The target is a BolA family transcriptional regulator from a Planctomycetota bacterium, possibly just one domain of it.

Target sequence: MENQDIAKIITDAISGASCEVTDLTGTADHWGVKVVWSGFAELPLIQQHKKVMEAVRPYMTDGTNEIHAVQISTFSEND

Starting Fv, with heavy (HC) and light (LC) chains each numbered sequentially: VH: QVQLQQSGPEDVKPGASVKISCKASGYSISFFYYFWNWVKQSPGKGLEWLAHIYDTDYPNYNPSLKSRATLTVDKSSSTVYLELRSLTSEDSSVYYCAREAQYPVDATIGYWGQGTTVTVSS VL: DIVMTQTPSSLPVSLGDQASISCRSSQSLVDIDGNSYLEWYLQKPGQSPKLLIYKDSNRASGVPDRFSGSGSGTDFTLKISRVEAEDLGIYYCFQDYSIPLTFGAGTKLELK

Here is the predicted structure of the unmutated complex.
Amino acid sequence: MENQDIAKIITDAISGASCEVTDLTGTADHWGVKVVWSGFAELPLIQQHKKVMEAVRPYMTDGTNEIHAVQISTFSEND
Amino acid sequence: QVQLQQSGPEDVKPGASVKISCKASGYSISFFYYFWNWVKQSPGKGLEWLAHIYDTDYPNYNPSLKSRATLTVDKSSSTVYLELRSLTSEDSSVYYCAREAQYPVDATIGYWGQGTTVTVSS
Amino acid sequence: DIVMTQTPSSLPVSLGDQASISCRSSQSLVDIDGNSYLEWYLQKPGQSPKLLIYKDSNRASGVPDRFSGSGSGTDFTLKISRVEAEDLGIYYCFQDYSIPLTFGAGTKLELK
Repeated sequence: MENQDIAKIITDAISGASCEVTDLTGTADHWGVKVVWSGFAELPLIQQHKKVMEAVRPYMTDGTNEIHAVQISTFSEND
Repeated sequence: QVQLQQSGPEDVKPGASVKISCKASGYSISFFYYFWNWVKQSPGKGLEWLAHIYDTDYPNYNPSLKSRATLTVDKSSSTVYLELRSLTSEDSSVYYCAREAQYPVDATIGYWGQGTTVTVSS
Repeated sequence: DIVMTQTPSSLPVSLGDQASISCRSSQSLVDIDGNSYLEWYLQKPGQSPKLLIYKDSNRASGVPDRFSGSGSGTDFTLKISRVEAEDLGIYYCFQDYSIPLTFGAGTKLELK
């Protein structure tokens, strides 16, 4: 998978979100994701992280096993 | 299938510390990208969520712990630890470790350890 | 903190009865996408708790279809259409919407 694939998975699942993706290890299976979505302002941090995790989980070890690790950061607005 | 094995019972005096271990085994043993929870049950009482941790980062604690607890993860042994400090008789309980459910089930607690009894007596 | 209020505290039944257990949260457990973060657990005597229902109405793997959950943001119900001996124990509702995560006080399903 490539950075754009990860970003698309997340932005398709969270309409109106933007996503910045980093390949943490250079192996294309350990990703850092920064997700910005105004709806996070209404959610506790655990639910913000769970929303992102729900999007990627079909591709993790319990699913297709294309994603081995995701490090999540969530924000309700840029900056 | 994920299996959670907890360390054995602890009999300790007030003011002591305990460190309870929870070892994960099964086909997902190499991945700690789930929330790992600790839950307390006092004798004859209900369940109380204590804390969880995601990977080695993002611990959250119930304020009822009054900053007396630390969660840690040892990825190399697939083991999660709960350290409780400054124990009192109110801490005498069964302590469960529990992992978030496995896809496609999306629940906070899908797998439970067998529980660890901690007895604090003077 | 989100307070989870379960009723009744004890529910005596005969085998084959229908049973209904209520859980009320002090605030909505529904997110902007309509997901409801309410779970039901059963603890049988001498055992660890087990997951029954997640997202208020989805049965976990291996849970019989005589169990059903429903909810409306703050009011949640677990129903058992025909109680069997293996269903006896203490039922807990649980919210995973907001820290600290909280359980209801439990409902003991027991024989008359």

All structures here are computed, and every effect on binding is a judgment drawn from the modelled interface rather than a measurement.

With HC Y to Q at position 33 and HC Y to F at position 54, affinity for the target will probably increase. In CDR-H1, HC Y33 rested against the target's M60 and A69. The glutamine keeps M60, reaches H68, and hydrogen bonds to T61 and the H68 backbone, while its own backbone bonds to R57. In CDR-H2, HC F54 keeps the tyrosine's contact with target M53 and adds H49. A flexible amide plausibly suits the polar loop and a plain ring the helix face, though the credit can't be divided. This variant becomes the current lead.

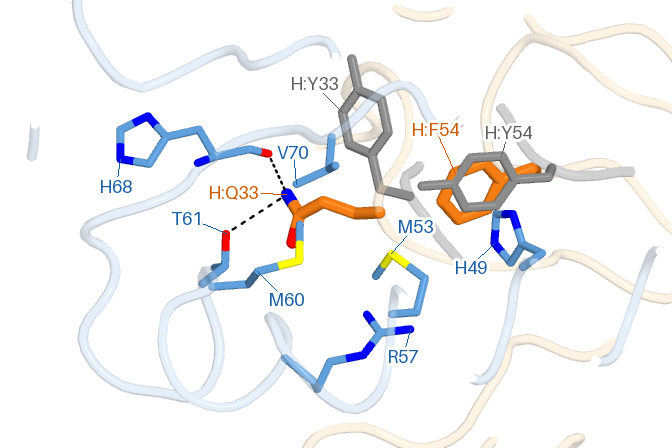
HC Y to Q at position 33 and Y to F at position 54, with old side chains in gray, new ones in orange, and target residues including H49, M53, T61 and H68 in blue. Here and below, any dashes link polar atoms that lie close in one sampled model; the text follows the consensus of the predictions, so the two can differ.

Computed against the current lead, LC I to L at position 32 with LC K to R at position 55 is negative for binding. The CDR-L1 leucine lies against target E42 instead of W37, giving up a hydrophobic partner. The CDR-L2 arginine keeps the lysine's salt bridge to target E54. LC Y37 and LC Y97 also lose hydrogen bonds to target Q47, so even these conservative substitutions seem to disturb their neighbours. Neither is kept.

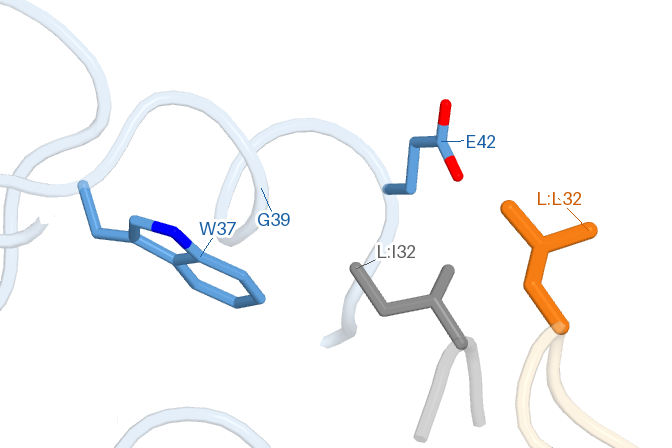
LC I to L at position 32, beside target W37, G39 and E42.

The binder with HC Y to F at position 58 and LC D to F at position 33 should bind more avidly than the current lead. In CDR-H2, HC Y58 was hydrogen bonding to target Q71, whereas the phenylalanine settles against L45 and H49. In CDR-L1, LC D33 formed a salt bridge with target K51, and the new ring lies against both K51 and W37. Lysine has a long hydrocarbon stem, so it can partner a ring too. Burying nonpolar surface appears to outweigh the lost polar bonds, and both substitutions go into the lead.

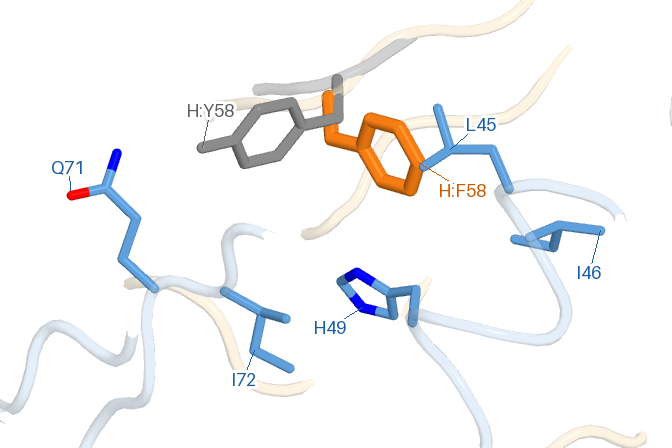
HC Y to F at position 58, near target L45, H49 and Q71.

Next come HC S to Q at position 30 and LC S to W at position 98. The predicted outcome is a steep decline. HC S30 had no consistent target contact, while LC S98 in CDR-L3 sat against target P44. Tryptophan may be too bulky there, but the variant can't be placed on the target reliably, so either substitution could be responsible. The lead stands.

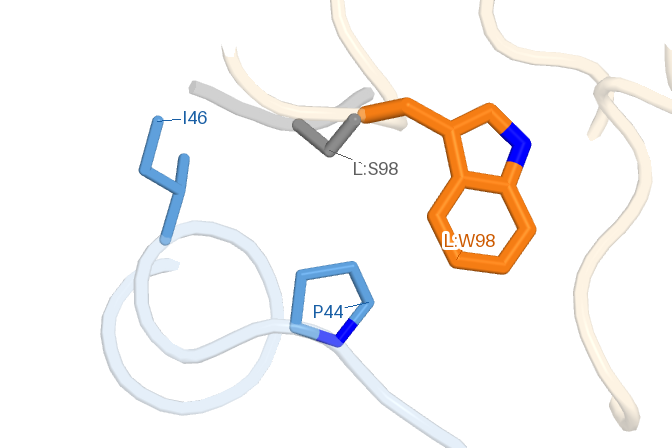
LC S to W at position 98, beside target P44 and I46.

Probably, HC E to D at position 100 with HC Y to L at position 103 leaves the binder holding the target far less tightly. Both are in CDR-H3. HC E100 formed a salt bridge with target R57, which the shorter aspartate doesn't make. HC Y103 covered target R57, P58 and D62, with a backbone hydrogen bond to D62, and leucine retains only R57. Both substitutions shorten the loop's reach, a likely cause, and both are dropped.

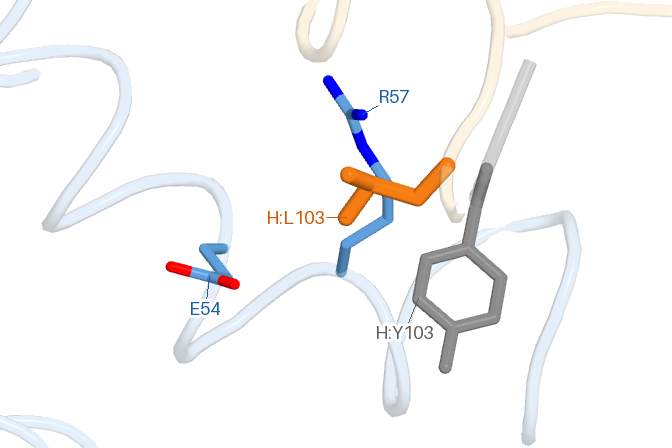
HC Y to L at position 103, with the old binder overlaid on the new pose, near target E54 and R57.

As for HC Y to K at position 103 with LC F to Y at position 33, the variant is predicted to bind more loosely. The lysine holds none of the tyrosine's contacts, and its positive charge may be unwelcome near target R57. LC Y33 keeps target W37 and trades K51 for L43 and a hydrogen bond to the G39 backbone. Those additions evidently don't make up for the losses, and the lead is unchanged.

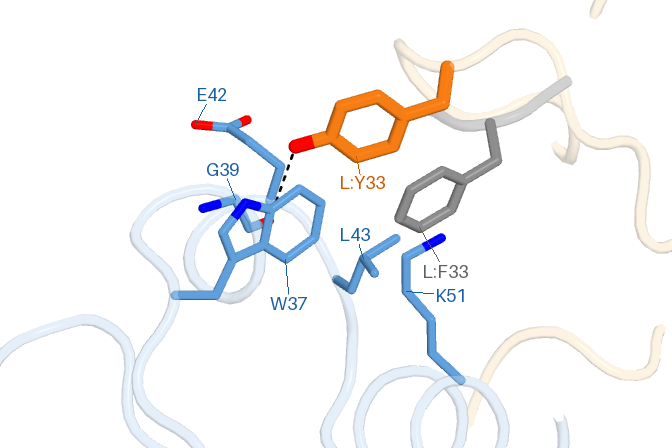
LC F to Y at position 33, among target W37, G39, L43 and K51.

With HC F to K at position 35 and HC H to Q at position 52, affinity will probably fall sharply. In the current lead, HC F35 in CDR-H1 touches target I46 and H49, and HC H52 in CDR-H2 also leans on I46. The variant has no dependable pose to inspect, but a charge and an amide are presumably poor replacements for rings around an isoleucine. Both rings stay.

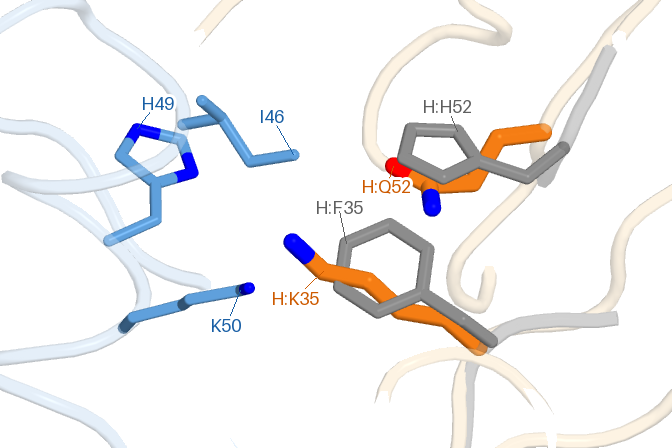
HC F to K at position 35 and H to Q at position 52, facing target I46, H49 and K50.

Compared with the current lead, HC F to G at position 35 plus HC Y to V at position 103 computes as strongly negative for binding. Neither new residue keeps hold of the target, so the ring contacts at target I46 and H49 vanish along with those at R57, P58 and D62. The binder shifts, bringing HC D106 close to the like charge of target E54. Removing aromatic anchors at separate sites probably unseats it, and the variant is discarded.

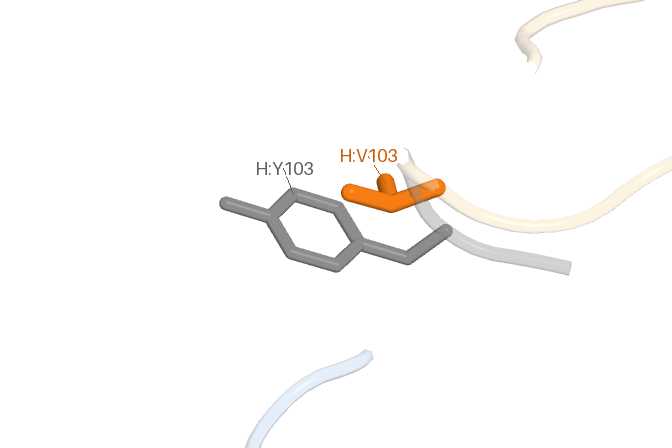
HC Y to V at position 103, with the old binder overlaid on the new pose and no target residue near enough to draw.

A binder carrying LC K to R at position 55 and LC Y to I at position 97 should bind far less avidly than the current lead. LC K55 paired with target E54, while LC Y97 in CDR-L3 lay against P44 and Q47 and bonded to Q47 through its backbone. No trustworthy pose emerges. Arginine kept the salt bridge earlier, which casts suspicion on the lost ring, although that earlier variant also fell behind. Neither substitution is carried forward.

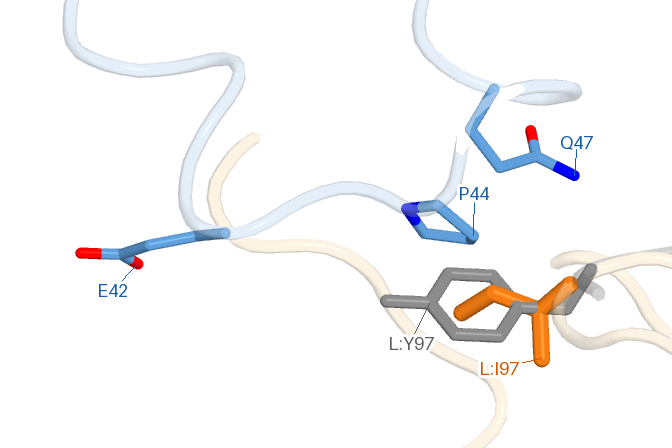
LC Y to I at position 97, near target E42, P44 and Q47.

Now take HC Y to Q at position 103 with LC F to Y at position 33. The expected outcome is a decline. Like lysine, glutamine loses the tyrosine's hold on target R57, P58 and D62, so charge alone is unlikely to explain the trouble at this position. LC Y33 again touches target W37 and L43 and bonds to the G39 backbone. Its own merit is unclear, since both its appearances coincide with losing HC Y103. The lead stays.

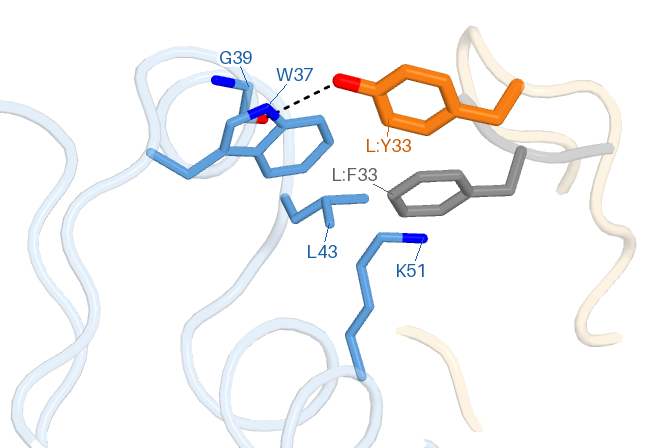
LC F to Y at position 33, with target W37, G39, L43 and K51.

HC Q to S at position 102 with HC Y to N at position 103 probably leaves binding much weaker. HC Q102 rested on target D62, next to the tyrosine's patch. Neither smaller residue stays in touch with the target, suggesting that polarity is no substitute for reach in this part of CDR-H3. Both are rejected.

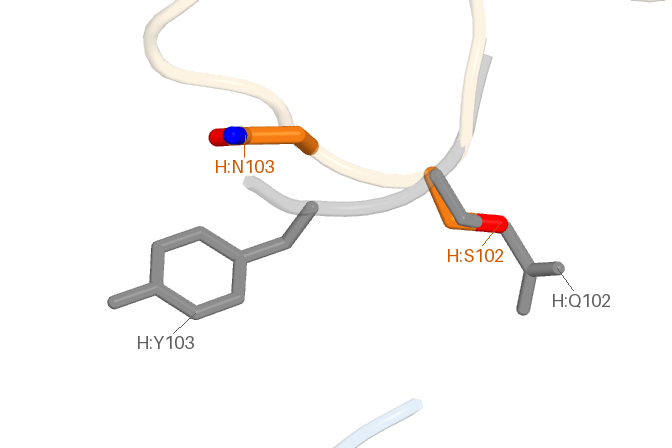
HC Q to S at position 102 and Y to N at position 103, with the old binder overlaid on the new pose and no target residue within drawing range.

For HC Q to F at position 102 with HC Y to I at position 103, the prediction is much looser binding. HC F102 meets target R57 instead of D62, the isoleucine finds no lasting partner, and the pose moves. A ring one position earlier apparently can't stand in for the tyrosine, so the lead is retained.

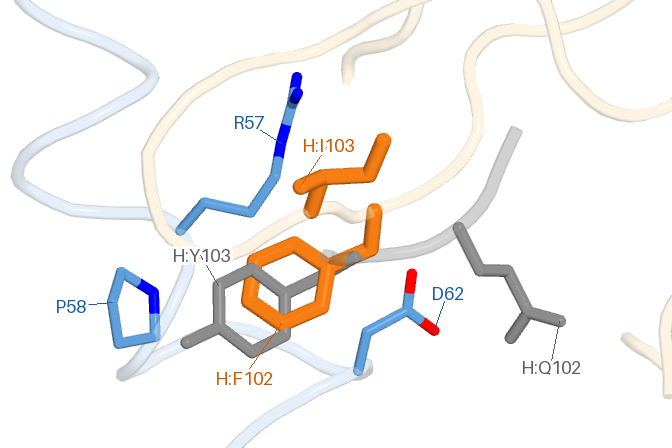
HC Q to F at position 102 and Y to I at position 103, near target R57, P58 and D62.

With HC I to K at position 29 and HC S to N at position 30, affinity will probably rise substantially. Neither original CDR-H1 residue engaged the target consistently. HC N30 now hydrogen bonds to target T61 and sits against T61 and H68, while HC K29 only grazes T61, N65 and H68. HC Q33 gives up its T61 bond but gains target A69 and a bond to the V70 backbone. The benefit may come from CDR-H1 settling differently against this loop, rather than from any one bond. This is the new lead.

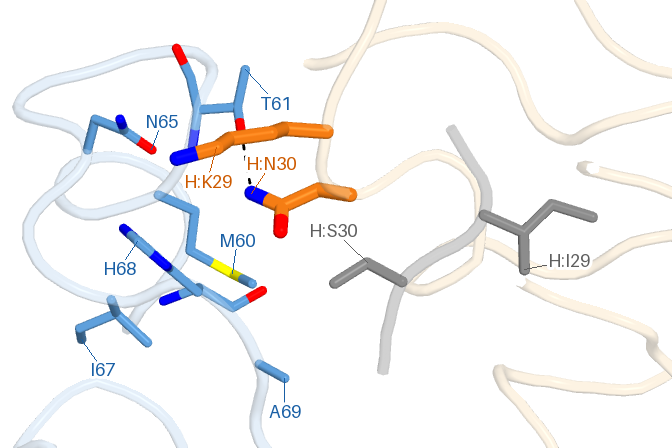
HC I to K at position 29 and S to N at position 30, with the old binder overlaid on the new pose, beside target T61, N65 and H68.

Computed against the current lead, HC Q to W at position 102 with LC Y to H at position 37 is about flat for binding. HC Q102, which hydrogen bonds to target D62 in this lead, gives way to an indole spread over K50, M53, E54 and R57. In CDR-L1, the histidine still touches target Q47 but lacks the tyrosine's hydrogen bond, and HC Y103 loses target R57. Gains and losses may cancel, and the lead is kept.

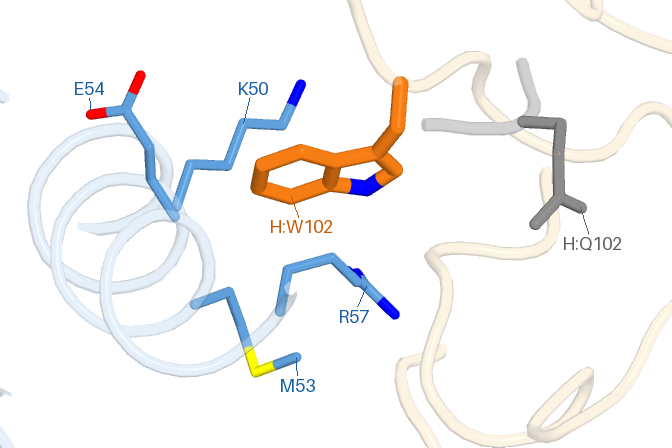
HC Q to W at position 102, with the old binder overlaid on the new pose, against target K50, M53, E54 and R57.

The binder with HC E to D at position 100 and HC Q to W at position 102 should bind less avidly than the current lead. HC E100 now only brushes target K50 and R57, and the aspartate forms a salt bridge with K50. The tryptophan, however, touches only target R57 and forfeits the D62 hydrogen bond. That exchange may be unfavorable, but the contacts don't clearly explain the drop. Neither is adopted.

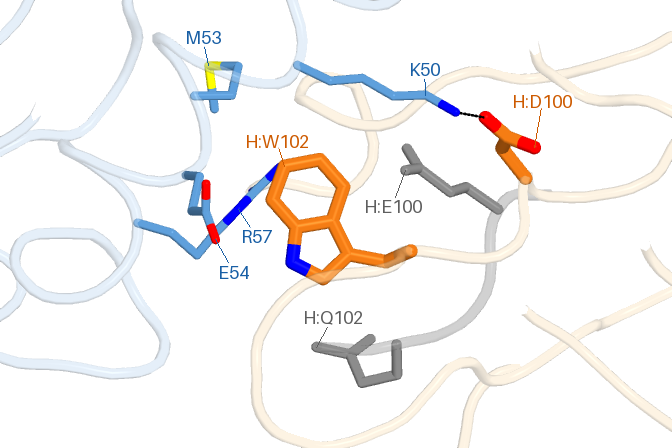
HC E to D at position 100 and Q to W at position 102, with the old binder overlaid on the new pose, near target K50 and R57.

Another variant combines HC Q to W at position 102 with HC V to G at position 105. The modelled outcome is a decline. The tryptophan again swaps target D62 for R57, and HC Y103 loses R57, perhaps because the rings compete. Neither valine nor glycine at HC 105 engages the target, so any effect there is likely indirect, such as a floppier CDR-H3. The lead holds.

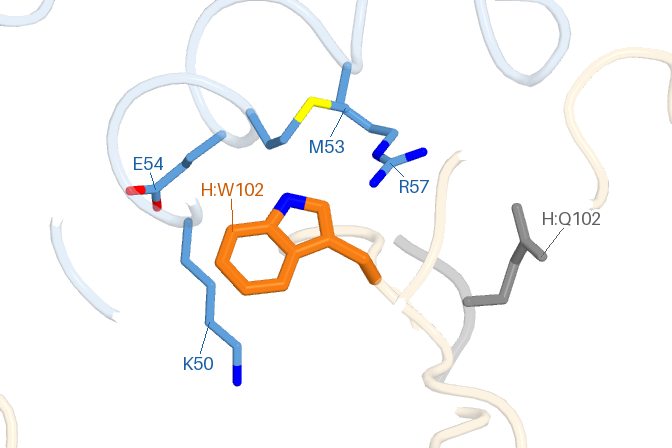
HC Q to W at position 102, with the old binder overlaid on the new pose, beside target K50, M53, E54 and R57.

Probably, HC F to M at position 54 with LC Y to L at position 97 leaves the binder less tightly bound. HC M54 keeps target M53 but loses H49. LC L97 keeps target P44 but loses Q47, including the backbone hydrogen bond. These aliphatic side chains seem unable to span what the rings did, and both substitutions are dropped.

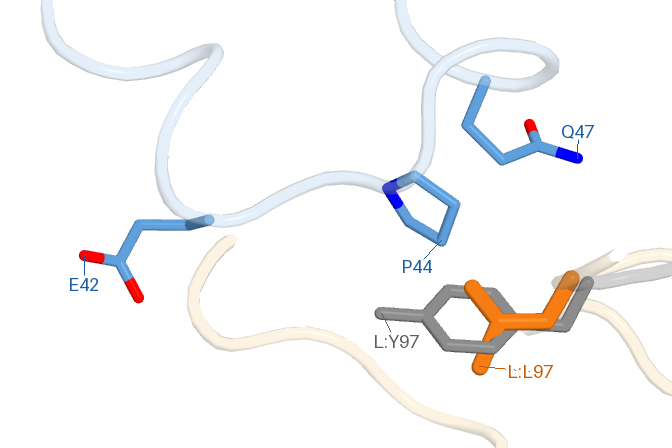
LC Y to L at position 97, near target E42, P44 and Q47.

As for HC K to V at position 29 with HC N to S at position 30, predicted binding is about the same as the current lead's. HC V29 rests on target T61, which the lysine only skimmed, while the serine loses the asparagine's hydrogen bond and hardly reaches T61. That bond therefore looks dispensable, at least with valine next door. Why this pair fares better than the original isoleucine and serine isn't clear from the contacts. The lead stays in place.

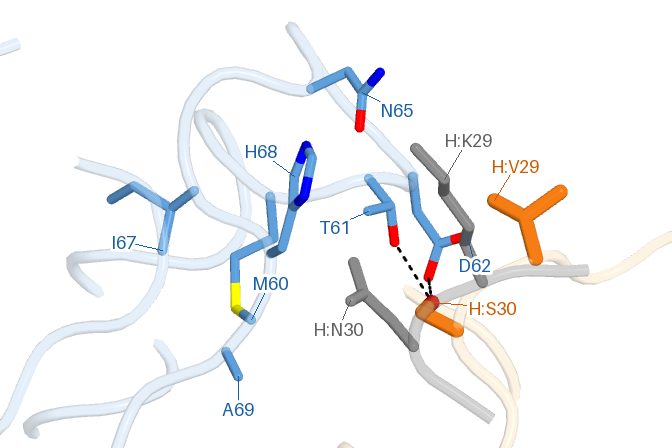
HC K to V at position 29 and N to S at position 30, near target T61, N65 and H68.

The best design overall carries HC K29, N30, Q33, F54 and F58 plus LC F33. It has a confidently modelled interface and is predicted to bind far better than the starting Fv.

Final sequence: VH: QVQLQQSGPEDVKPGASVKISCKASGYSKNFFQYFWNWVKQSPGKGLEWLAHIFDTDFPNYNPSLKSRATLTVDKSSSTVYLELRSLTSEDSSVYYCAREAQYPVDATIGYWGQGTTVTVSS VL: DIVMTQTPSSLPVSLGDQASISCRSSQSLVDIFGNSYLEWYLQKPGQSPKLLIYKDSNRASGVPDRFSGSGSGTDFTLKISRVEAEDLGIYYCFQDYSIPLTFGAGTKLELK

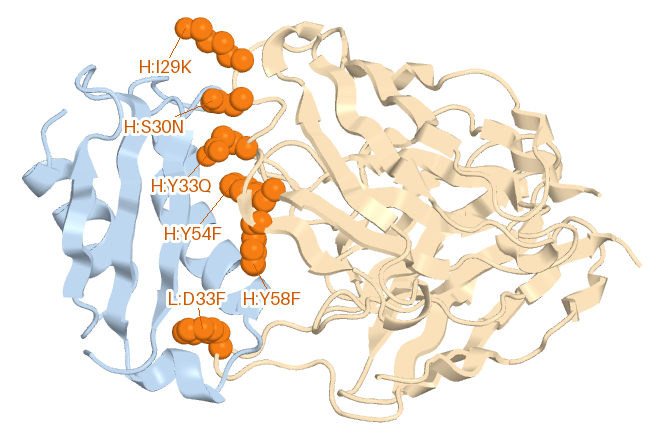
The whole final complex, with the target in pale blue, the binder in pale orange, and side chains that differ from the start as orange spheres.

For this target, the predictions favor rings over the helical face formed by L45, I46, H49 and M53, supplied by HC F35, H52, F54 and F58. They also favor LC F33 against target W37 and K51, with LC I32 alongside, and LC Y97 over target P44 and Q47, with a small residue at LC 98. HC Y103 across target R57, P58 and D62 has the most consistent support, since every variant replacing it fell behind, though always with a second substitution.

Polar side chains seem to belong around target T61, D62, H68 and the V70 backbone. The favored design uses HC Q33, Y34 and Q102 there, with either K29 and N30 or V29 and S30 on the same chain. It also keeps LC Y37 bonded to target Q47 and LC D96 paired with target K50. The predictions argue against swapping the anchoring rings for aliphatic, polar or charged residues, and against shrinking the CDR-H3 side chains that reach the target. Extra bulk at HC 102 brought no predicted gain in any pairing tried.